# Side-chain requirements of a minibinder against a VapC family toxin

The target is a VapC family toxin from Acidimicrobiia, belonging to a type II toxin-antitoxin system. The sequence used may be a single domain of the protein.

Target sequence: MLYLDTSAFLKLIVDEAHSPDLRRALSGLTPWSSVLLDVEAHRAGRRLGLDAWDVAEALDAVSLISPSESTFATARTLGPDTLRTLDALHLATALELGADLEAVVAYDRRLAQGCDETDIAVVTPGRTERWWRS

Starting binder, 92 residues: GKEVSEEEKERAKELKEELIKAVDSGYGLDPQHVISKFYRDTARILFDDKEEAEELASKIFEKLPIPKDLPLTSEEVKEIIESFDYEEFLNQ

Predicted starting complex, target first:
Amino acid sequence: MLYLDTSAFLKLIVDEAHSPDLRRALSGLTPWSSVLLDVEAHRAGRRLGLDAWDVAEALDAVSLISPSESTFATARTLGPDTLRTLDALHLATALELGADLEAVVAYDRRLAQGCDETDIAVVTPGRTERWWRS
Amino acid sequence: GKEVSEEEKERAKELKEELIKAVDSGYGLDPQHVISKFYRDTARILFDDKEEAEELASKIFEKLPIPKDLPLTSEEVKEIIESFDYEEFLNQ
């Protein structure tokens, strides 16, 4: 299973660098995320002038997990102290997939670094491997 | 009301089965999102036009027996999805 944060999700609804690579990587798959994505995506969509129905349609293609109390507890201490709160919540939610998690899709350097430092596999369709280390 | 083609009936049945299977996966899918996906995807199956689909989705939502007090349980979601009759709803 592949887990998306907001930055990766937005490439599915706004044509950006690497959007075709991401769509190809997700072809035939249902991506996963947190209900946090629902809030983040609608707020980003408003800033971008997107129709709420179109944002909802894109979100409907994603399986959204509701963080549990243990997810929040994990997020309190997950990763380096520079990991942002919302990124920590996303990674803690991704860990709920257990062994079925293949990778987190990350286009944000800070998120990719957080994954690397917590031994969570990272993929960035269209970018070179370990691009966040340079 | 709108007549539902046999193709639309089959796609709607597949949607129900897919959503129930996803809930049964045990990964902690958000019950409210599953319900929202159900009524929006149902509307998209029945109408290609965005405005008509959006209007139908709202009408489906109003008819679903969703408890007013959250949280909605996974079992309640499956019961709601399984019990919804597209043809009965559209004939009103």

The site on the target includes a helical stretch bearing Trp53, Ala56 and Leu59 among the acidic Asp54, Glu57 and Asp60, with Asp51 nearby. It continues over a strand, Ser63 to Ile65, to Ser66, and takes in Met1, Trp32, Val35, Leu97 and Asp100. The binder faces it with its second and third helices and a loop containing residues 27 to 30.

Every structure and binding effect described here is predicted by computation, not measured. Each variant is made from, and compared with, the best design so far, called the baseline.

## 1. Ser25→Asn + Arg44→Tyr

With Ser25→Asn + Arg44→Tyr, predicted binding gets much worse, and the variant has no reliable docked position. Binder Ser25, in the first helix, only grazes target Trp32. Binder Arg44, in the second, lies against target Trp53 and Glu57 and forms a salt bridge with Asp60. Tyrosine cannot supply that charge, a plausible cause, although the replacements are not tested separately.

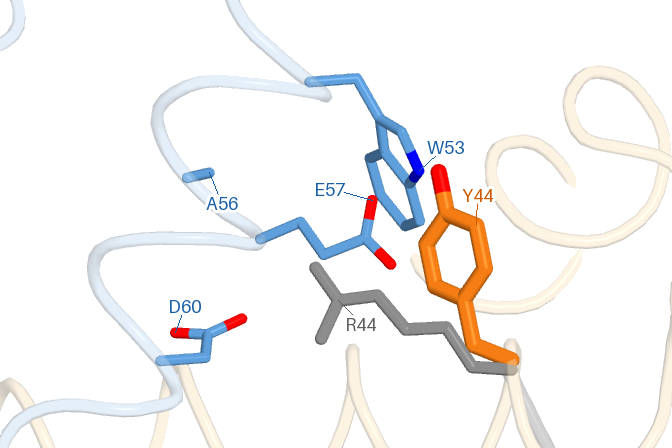
Arg44→Tyr laid onto the baseline's pose near target Trp53, Glu57 and Asp60, with the old side chain gray, the new one orange and target residues blue. The close-ups each come from a single predicted structure, whose polar contacts are dashed; some don't hold up in repeat predictions, and the text doesn't count them.

## 2. Ala53→Asp

In this binder, Ala53→Asp sharply reduces predicted binding, leaving the pose uncertain. The alanine, in the third helix, makes only slight contact with target Trp53. Aspartate probably suffers from bringing a water-seeking negative charge up to an aromatic ring on an already acidic surface.

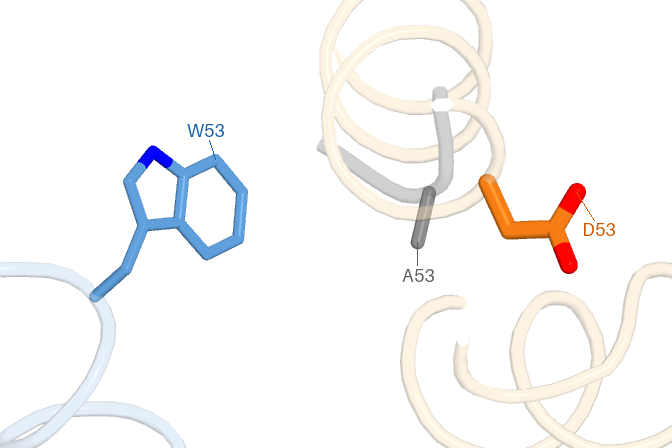
Ala53→Asp beside target Trp53.

## 3. Glu54→Asp

Following Glu54→Asp, the binder is expected to bind far less tightly, and again no dependable pose emerges. Binder Glu54, in the third helix, rests against target Trp53. Aspartate keeps the charge but is a methylene group shorter, so it may offer the ring less hydrocarbon surface. It is also less favorable in a helix.

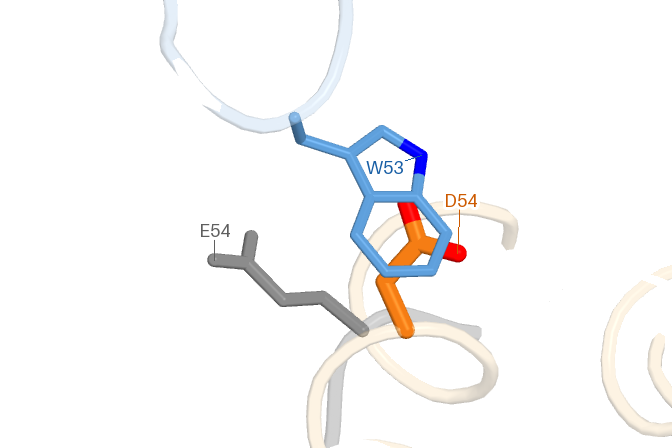
Glu54→Asp laid onto the baseline's pose beside target Trp53.

## 4. Glu54→Lys

Glu54→Lys makes the modelled binder stick more tightly, and the variant becomes the baseline. Lysine maintains the contact with target Trp53, though binder Arg44 loses its own contact with that ring. No new salt bridge appears in this model, so the likely benefit is a long side chain that still covers the tryptophan while carrying positive charge toward an acidic neighborhood.

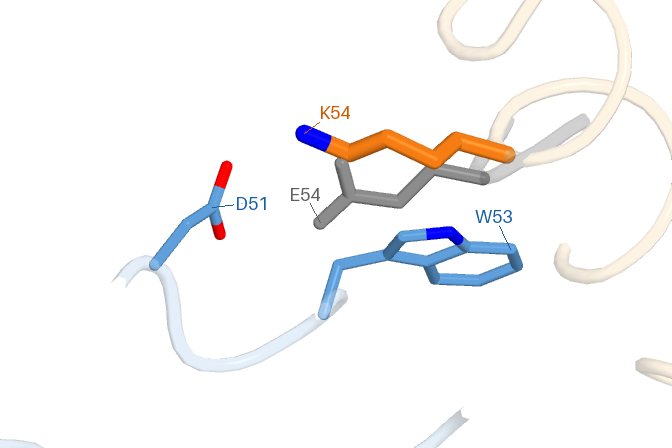
Glu54→Lys with target Asp51 and Trp53.

## 5. Gly28→Val

Against the baseline, Gly28→Val is predicted to give a much poorer binder. The backbone hydrogen bond from this loop position to target Ser66 survives. Binder Tyr27 no longer lies against target Asp100, binder Asp30 trades close contact with Ser66 for a hydrogen bond, and binder Lys54 gains a salt bridge to target Asp51. These shifts hardly explain so large a loss. The loop may need a backbone shape that glycine adopts easily and branched valine resists.

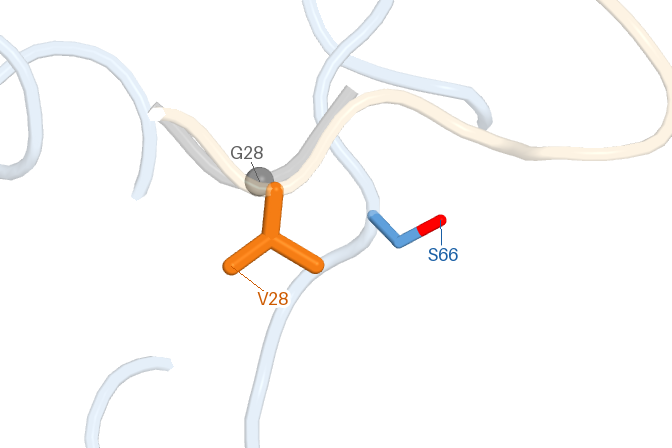
Gly28→Val beside target Ser66.

## 6. His33→Arg

With His33→Arg, predicted binding falls steeply, and the binder cannot be placed with confidence. The histidine, in the second helix, sits against target Leu59 and Leu64 and hydrogen-bonds to the backbone of Leu59 and Val62. A compact polar ring seems suited to this partly hydrophobic spot, where the longer, charged arginine may not fit.

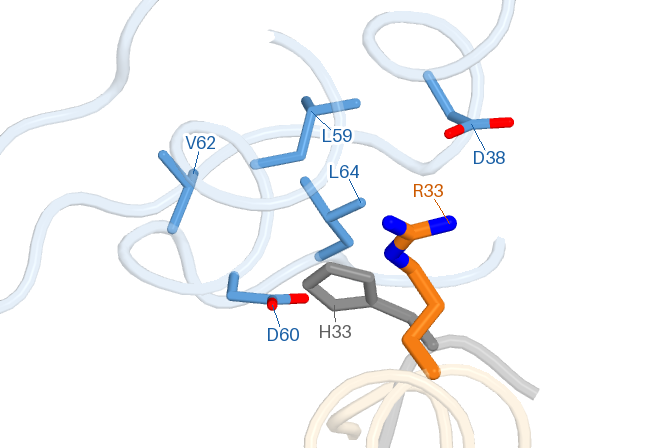
His33→Arg among target Asp38, Leu59, Asp60, Val62 and Leu64.

## 7. Asp41→Arg + Phe61→Leu

Together, Asp41→Arg + Phe61→Leu boost predicted binding, and both are carried forward. Binder Asp41, in the second helix, holds a negative charge close to target Asp60. Arginine instead lies against that residue and hydrogen-bonds to its backbone, while binder His33 gives up its side-by-side contact with target Leu59 and its bond to Val62.

Binder position 61, in the third helix, has no persistent target contact with either side chain. Relief of charge repulsion is the natural reading, but a contribution from the leucine cannot be excluded.

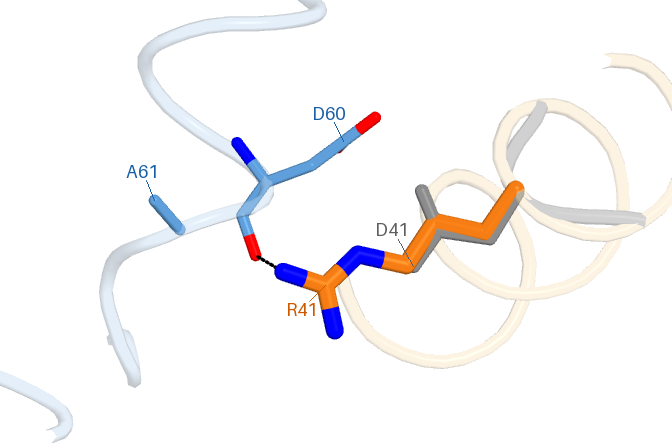
Asp41→Arg with target Asp60 and Ala61.

## 8. Arg44→Lys + Ala53→Ser

After Arg44→Lys + Ala53→Ser, the binder is expected to bind less tightly. In this baseline, binder Arg44 forms its salt bridge with target Glu57. Lysine preserves the bridge and also rests against the glutamate, while serine, like alanine, just brushes target Trp53. The contacts thus leave the loss unexplained. Either arginine's broader charged group or alanine's nonpolar, helix-favoring character could matter.

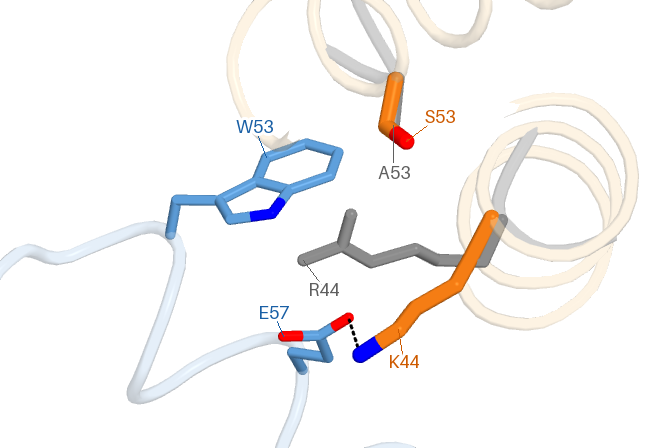
Arg44→Lys + Ala53→Ser with target Trp53 and Glu57.

## 9. Leu29→Phe

Leu29→Phe loosens the binder's predicted hold. The loop leucine nestles against target Trp32 and Ser63, whereas phenylalanine leaves both and only skims Leu64 and Ser66. Binder Asp30 also loses contact with Ser66, and binder His33 and Arg41 lose their hydrogen bonds to the target backbone. The rigid ring apparently fits poorly enough to disturb its neighbors.

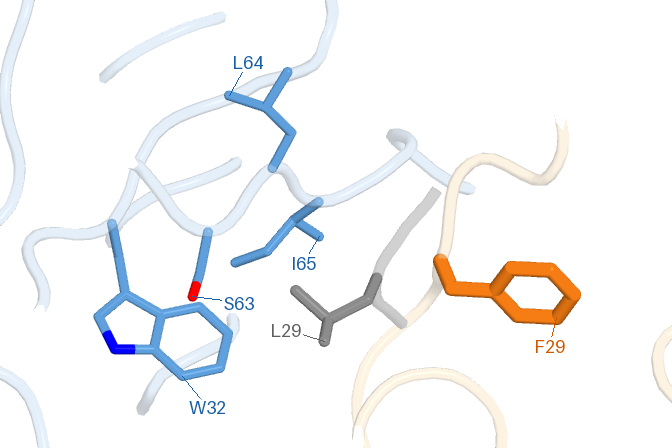
Leu29→Phe near target Trp32, Ser63, Leu64 and Ile65.

## 10. Ala12→Leu

Relative to the baseline, Ala12→Leu is predicted to leave binding about the same, and it is not retained. Neither side chain at this position in the binder's first helix makes lasting contact with the target, so the added hydrophobic bulk has no partner there.

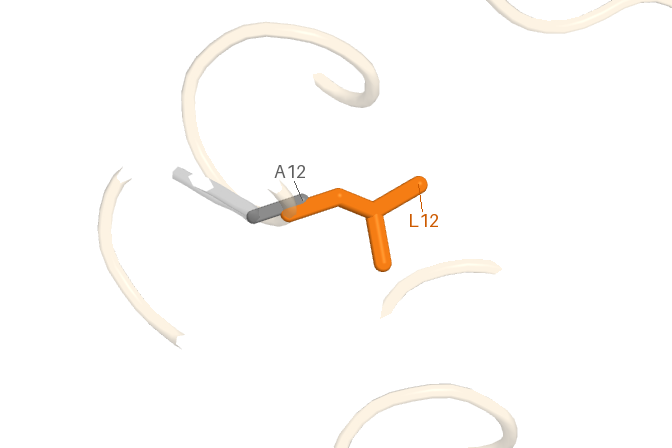
Ala12→Leu, with no target residue close enough to draw.

## 11. Leu29→Arg

With Leu29→Arg, predicted binding gets worse. Arginine still lies against target Trp32, but replaces leucine's snug contact with Ser63 by a hydrogen bond. Binder Asp30 makes a similar exchange at target Ser66. The new polar bonds appear not to repay the lost fit. Taken with the phenylalanine result, this suggests a preference for a medium-sized aliphatic side chain.

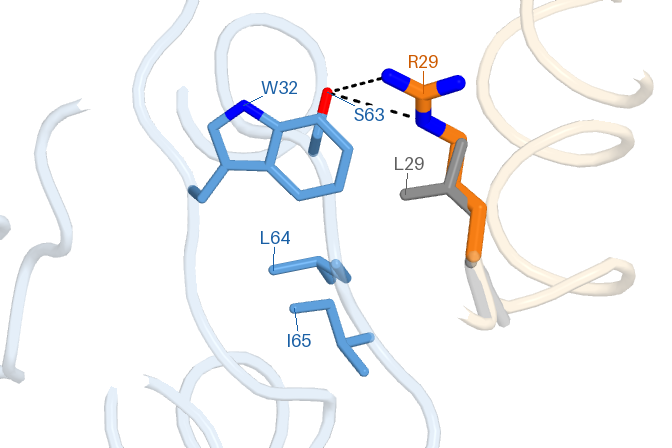
Leu29→Arg near target Trp32, Ser63, Leu64 and Ile65.

## 12. Lys54→Met

In this baseline, Lys54→Met reduces predicted binding. Methionine keeps the contact with target Trp53 and also reaches Glu57, but binder Arg40, Lys50 and Ala57 all lose contact with the tryptophan. Length alone therefore seems insufficient. Across the replacements tried here, a side chain that is both long and positive appears to suit the site best.

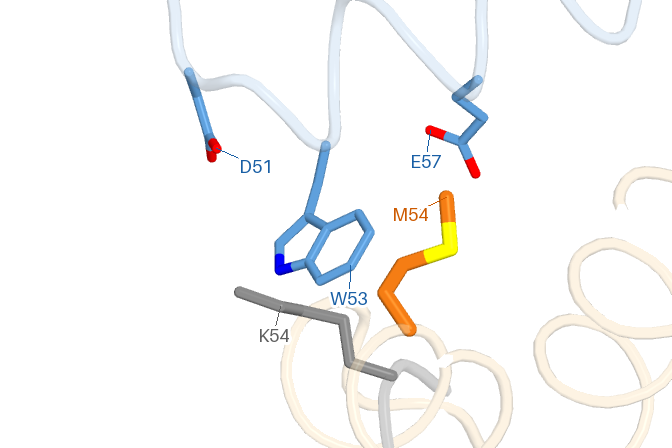
Lys54→Met with target Asp51, Trp53 and Glu57.

## 13. Tyr27→Ile

Following Tyr27→Ile, the binder is expected to bind less tightly. The loop tyrosine spans target Met1, Trp32 and Leu97 and hydrogen-bonds to Asp100. Isoleucine retains Trp32 and picks up Ile65, but loses the rest. It probably lacks both the reach to cover this hydrophobic patch and the hydroxyl to engage the acid at its edge.

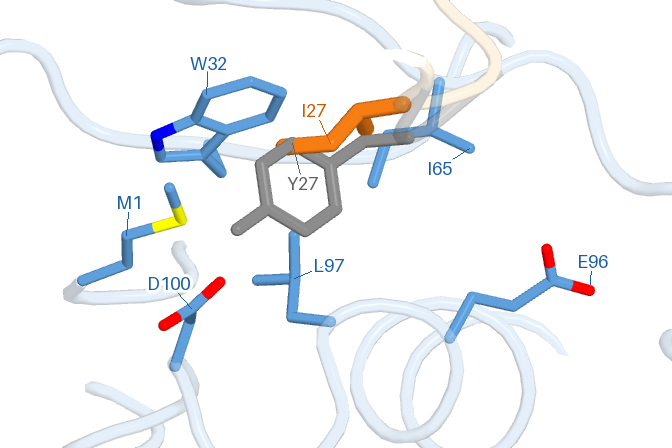
Tyr27→Ile among target Met1, Trp32, Ile65, Leu97 and Asp100.

## 14. Arg40→Ile

Arg40→Ile makes the modelled binder stick less tightly. Isoleucine preserves this second-helix position's contacts with target Trp53 and Ala56, but cannot form arginine's salt bridge with Asp60. Binder Arg41 takes up a bridge to Asp60, and binder His33 recovers its contacts with target Leu59 and Val62, without making up the difference. Arginine seems valuable for combining a hydrocarbon stem with a charged tip.

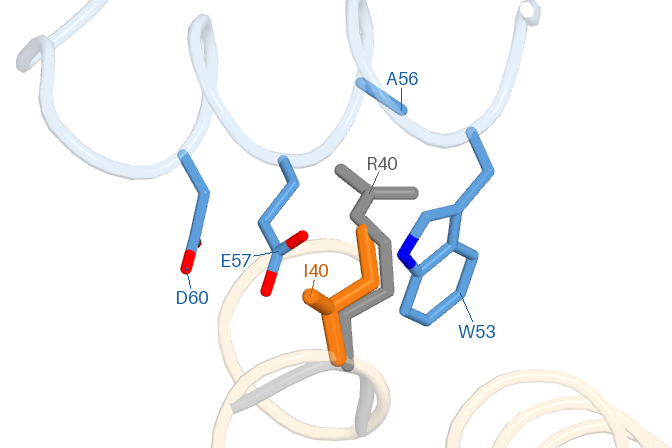
Arg40→Ile with target Trp53, Ala56, Glu57 and Asp60.

## 15. Asp24→Asn

Compared with the baseline, Asp24→Asn is predicted to leave binding essentially unchanged, and it is not kept. This first-helix position of the binder has no stable target contact before or after. Removing a negative charge evidently offers little when that charge does not face the target's acidic residues.

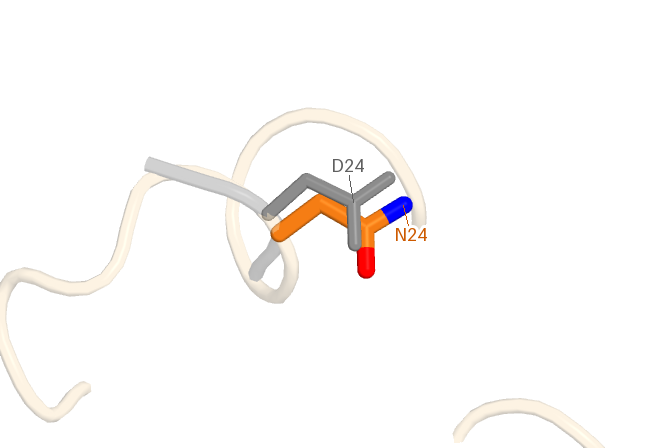
Asp24→Asn, with no target residue near enough to show.

## 16. Ile60→Leu

With Ile60→Leu, predicted binding stays about where it was, and the baseline stands. Although it belongs to the binder's third helix, this position does not consistently touch the target with either side chain. The exchange of one hydrophobic isomer for another appears to be tolerated.

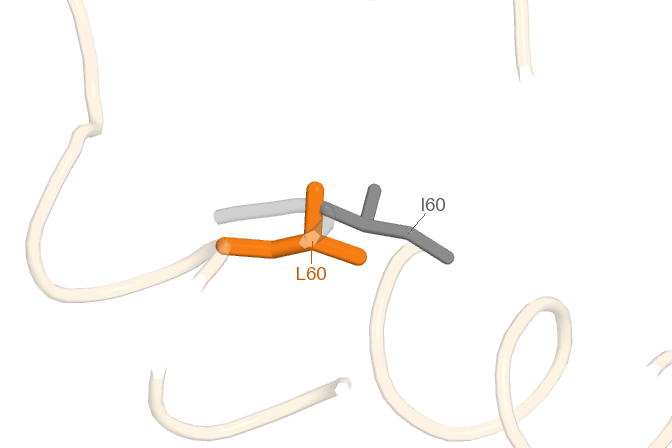
Ile60→Leu, with no target residue within drawing range.

## 17. Arg41→Glu + Lys50→Met

In combination, Arg41→Glu + Lys50→Met greatly reduce predicted binding. Glutamate still touches target Asp60, but loses the hydrogen bond to its backbone and again sets like charges together. In the binder's third helix, methionine keeps Lys50's contact with target Trp53 but forfeits its salt bridges to Asp51 and Asp54.

Binder His33 regains its contacts with target Leu59 and Val62, to no evident benefit. Both replacements plausibly weaken the charge complementarity, though their shares cannot be separated.

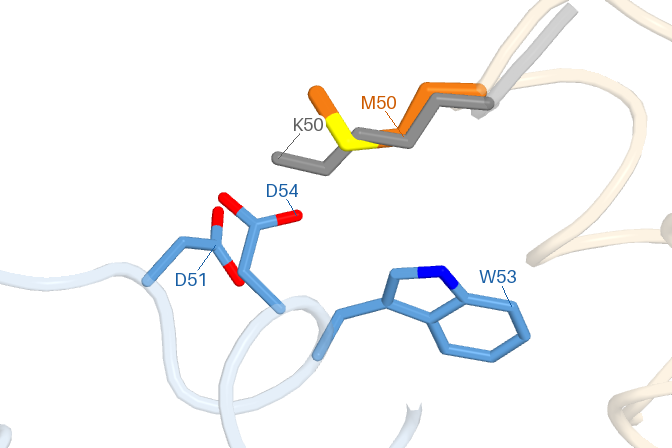
Lys50→Met with target Asp51, Trp53 and Asp54.

## 18. Leu72→Pro

Following Leu72→Pro, the binder is expected to bind more tightly, and this variant becomes the baseline. The position lies in a binder loop, with no sustained target contact before or after. Elsewhere, binder Ala53 settles against target Trp53, and binder His33 loses its hydrogen bond to the backbone of target Leu59. Proline may stiffen the loop and subtly adjust the helices, but the contacts do not establish a cause.

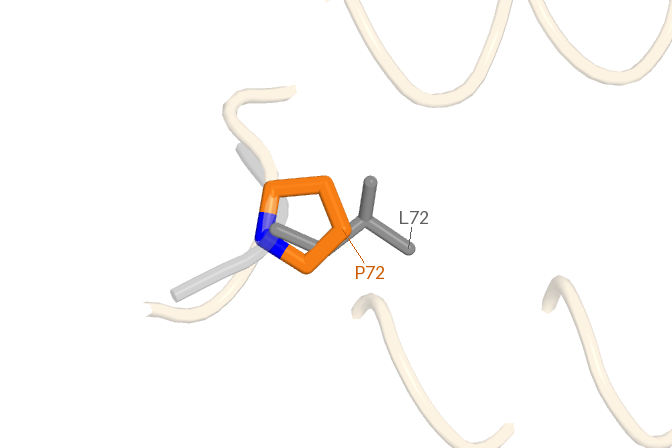
Leu72→Pro, with no target residue close enough to appear.

## 19. Gly28→Val + Asp30→Phe

Gly28→Val + Asp30→Phe leave the binder with a much weaker predicted hold, and neither is kept. The loop's backbone hydrogen bonds to target Ser66 and Leu64 persist. Phenylalanine stays against target Val35, but exchanges aspartate's close contact with Ser66 for a backbone hydrogen bond. Binder Leu29 loses target Ser63 and binder Ala53 loses target Trp53, while binder His33 recovers its bond to target Leu59.

Valine alone was very costly in an earlier baseline and may account for this result. Phenylalanine does not rescue it, and its own effect remains unknown.

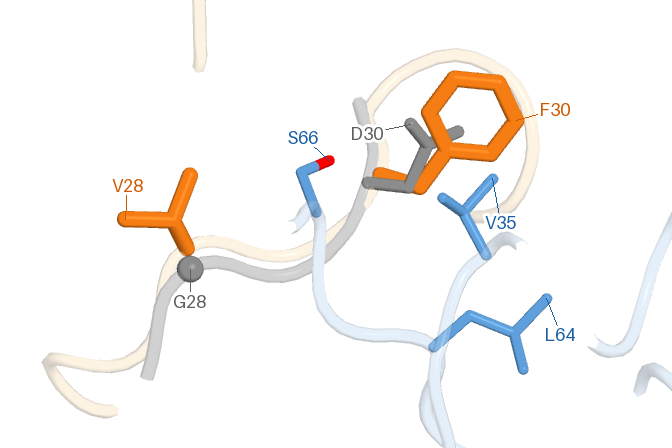
Gly28→Val + Asp30→Phe with target Val35, Leu64 and Ser66.

## The final design and what the target favors

The best design is variant 18, which carries Asp41→Arg + Glu54→Lys + Phe61→Leu + Leu72→Pro. It is predicted to bind far better than the starting design, and its interface is modelled with confidence.

Final sequence: GKEVSEEEKERAKELKEELIKAVDSGYGLDPQHVISKFYRRTARILFDDKEEAKELASKILEKLPIPKDLPPTSEEVKEIIESFDYEEFLNQ

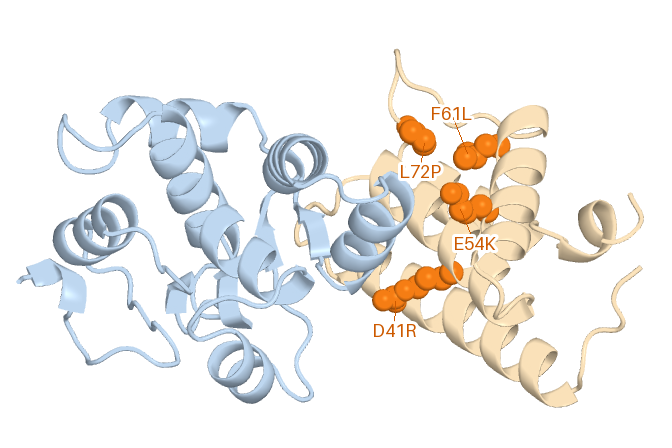
The whole final complex, with the target pale blue, the binder pale orange and the side chains that differ from the start as orange spheres.

Along the target's acidic helix, the predictions favor long, positively charged side chains. Binder Arg40 and Arg41 engage target Asp60, and binder Arg44 pairs with Glu57. Binder Lys50 bridges to target Asp51 and Asp54, and binder Lys54 also reaches Asp51 in the final model. The stems of Arg40, Lys50 and Lys54 surround target Trp53, together with the binder's small, nonpolar Ala53 and Ala57.

Around the target's strand, the predictions favor precise shape. Binder Tyr27 supplies an aromatic ring for the patch around target Trp32 and a hydroxyl for Asp100, while binder Leu29 supplies a medium-sized aliphatic group. Binder Gly28 and Asp30 pair with the target backbone, and the compact His33 rests against target Leu64. Away from the interface, proline is favored over leucine at binder position 72, whereas the replacements tried at 12, 24 and 60 make little difference.

The predictions argue against acidic residues at binder positions 41, 53 and 54, and against trading the positive charges at 40 or 54 for purely hydrophobic side chains. They also disfavor isoleucine at 27, valine at 28, phenylalanine or arginine at 29, and arginine at 33. Positive charge is thus favored where it meets the target's acidic side chains, provided the close fit of the loop and His33 is preserved.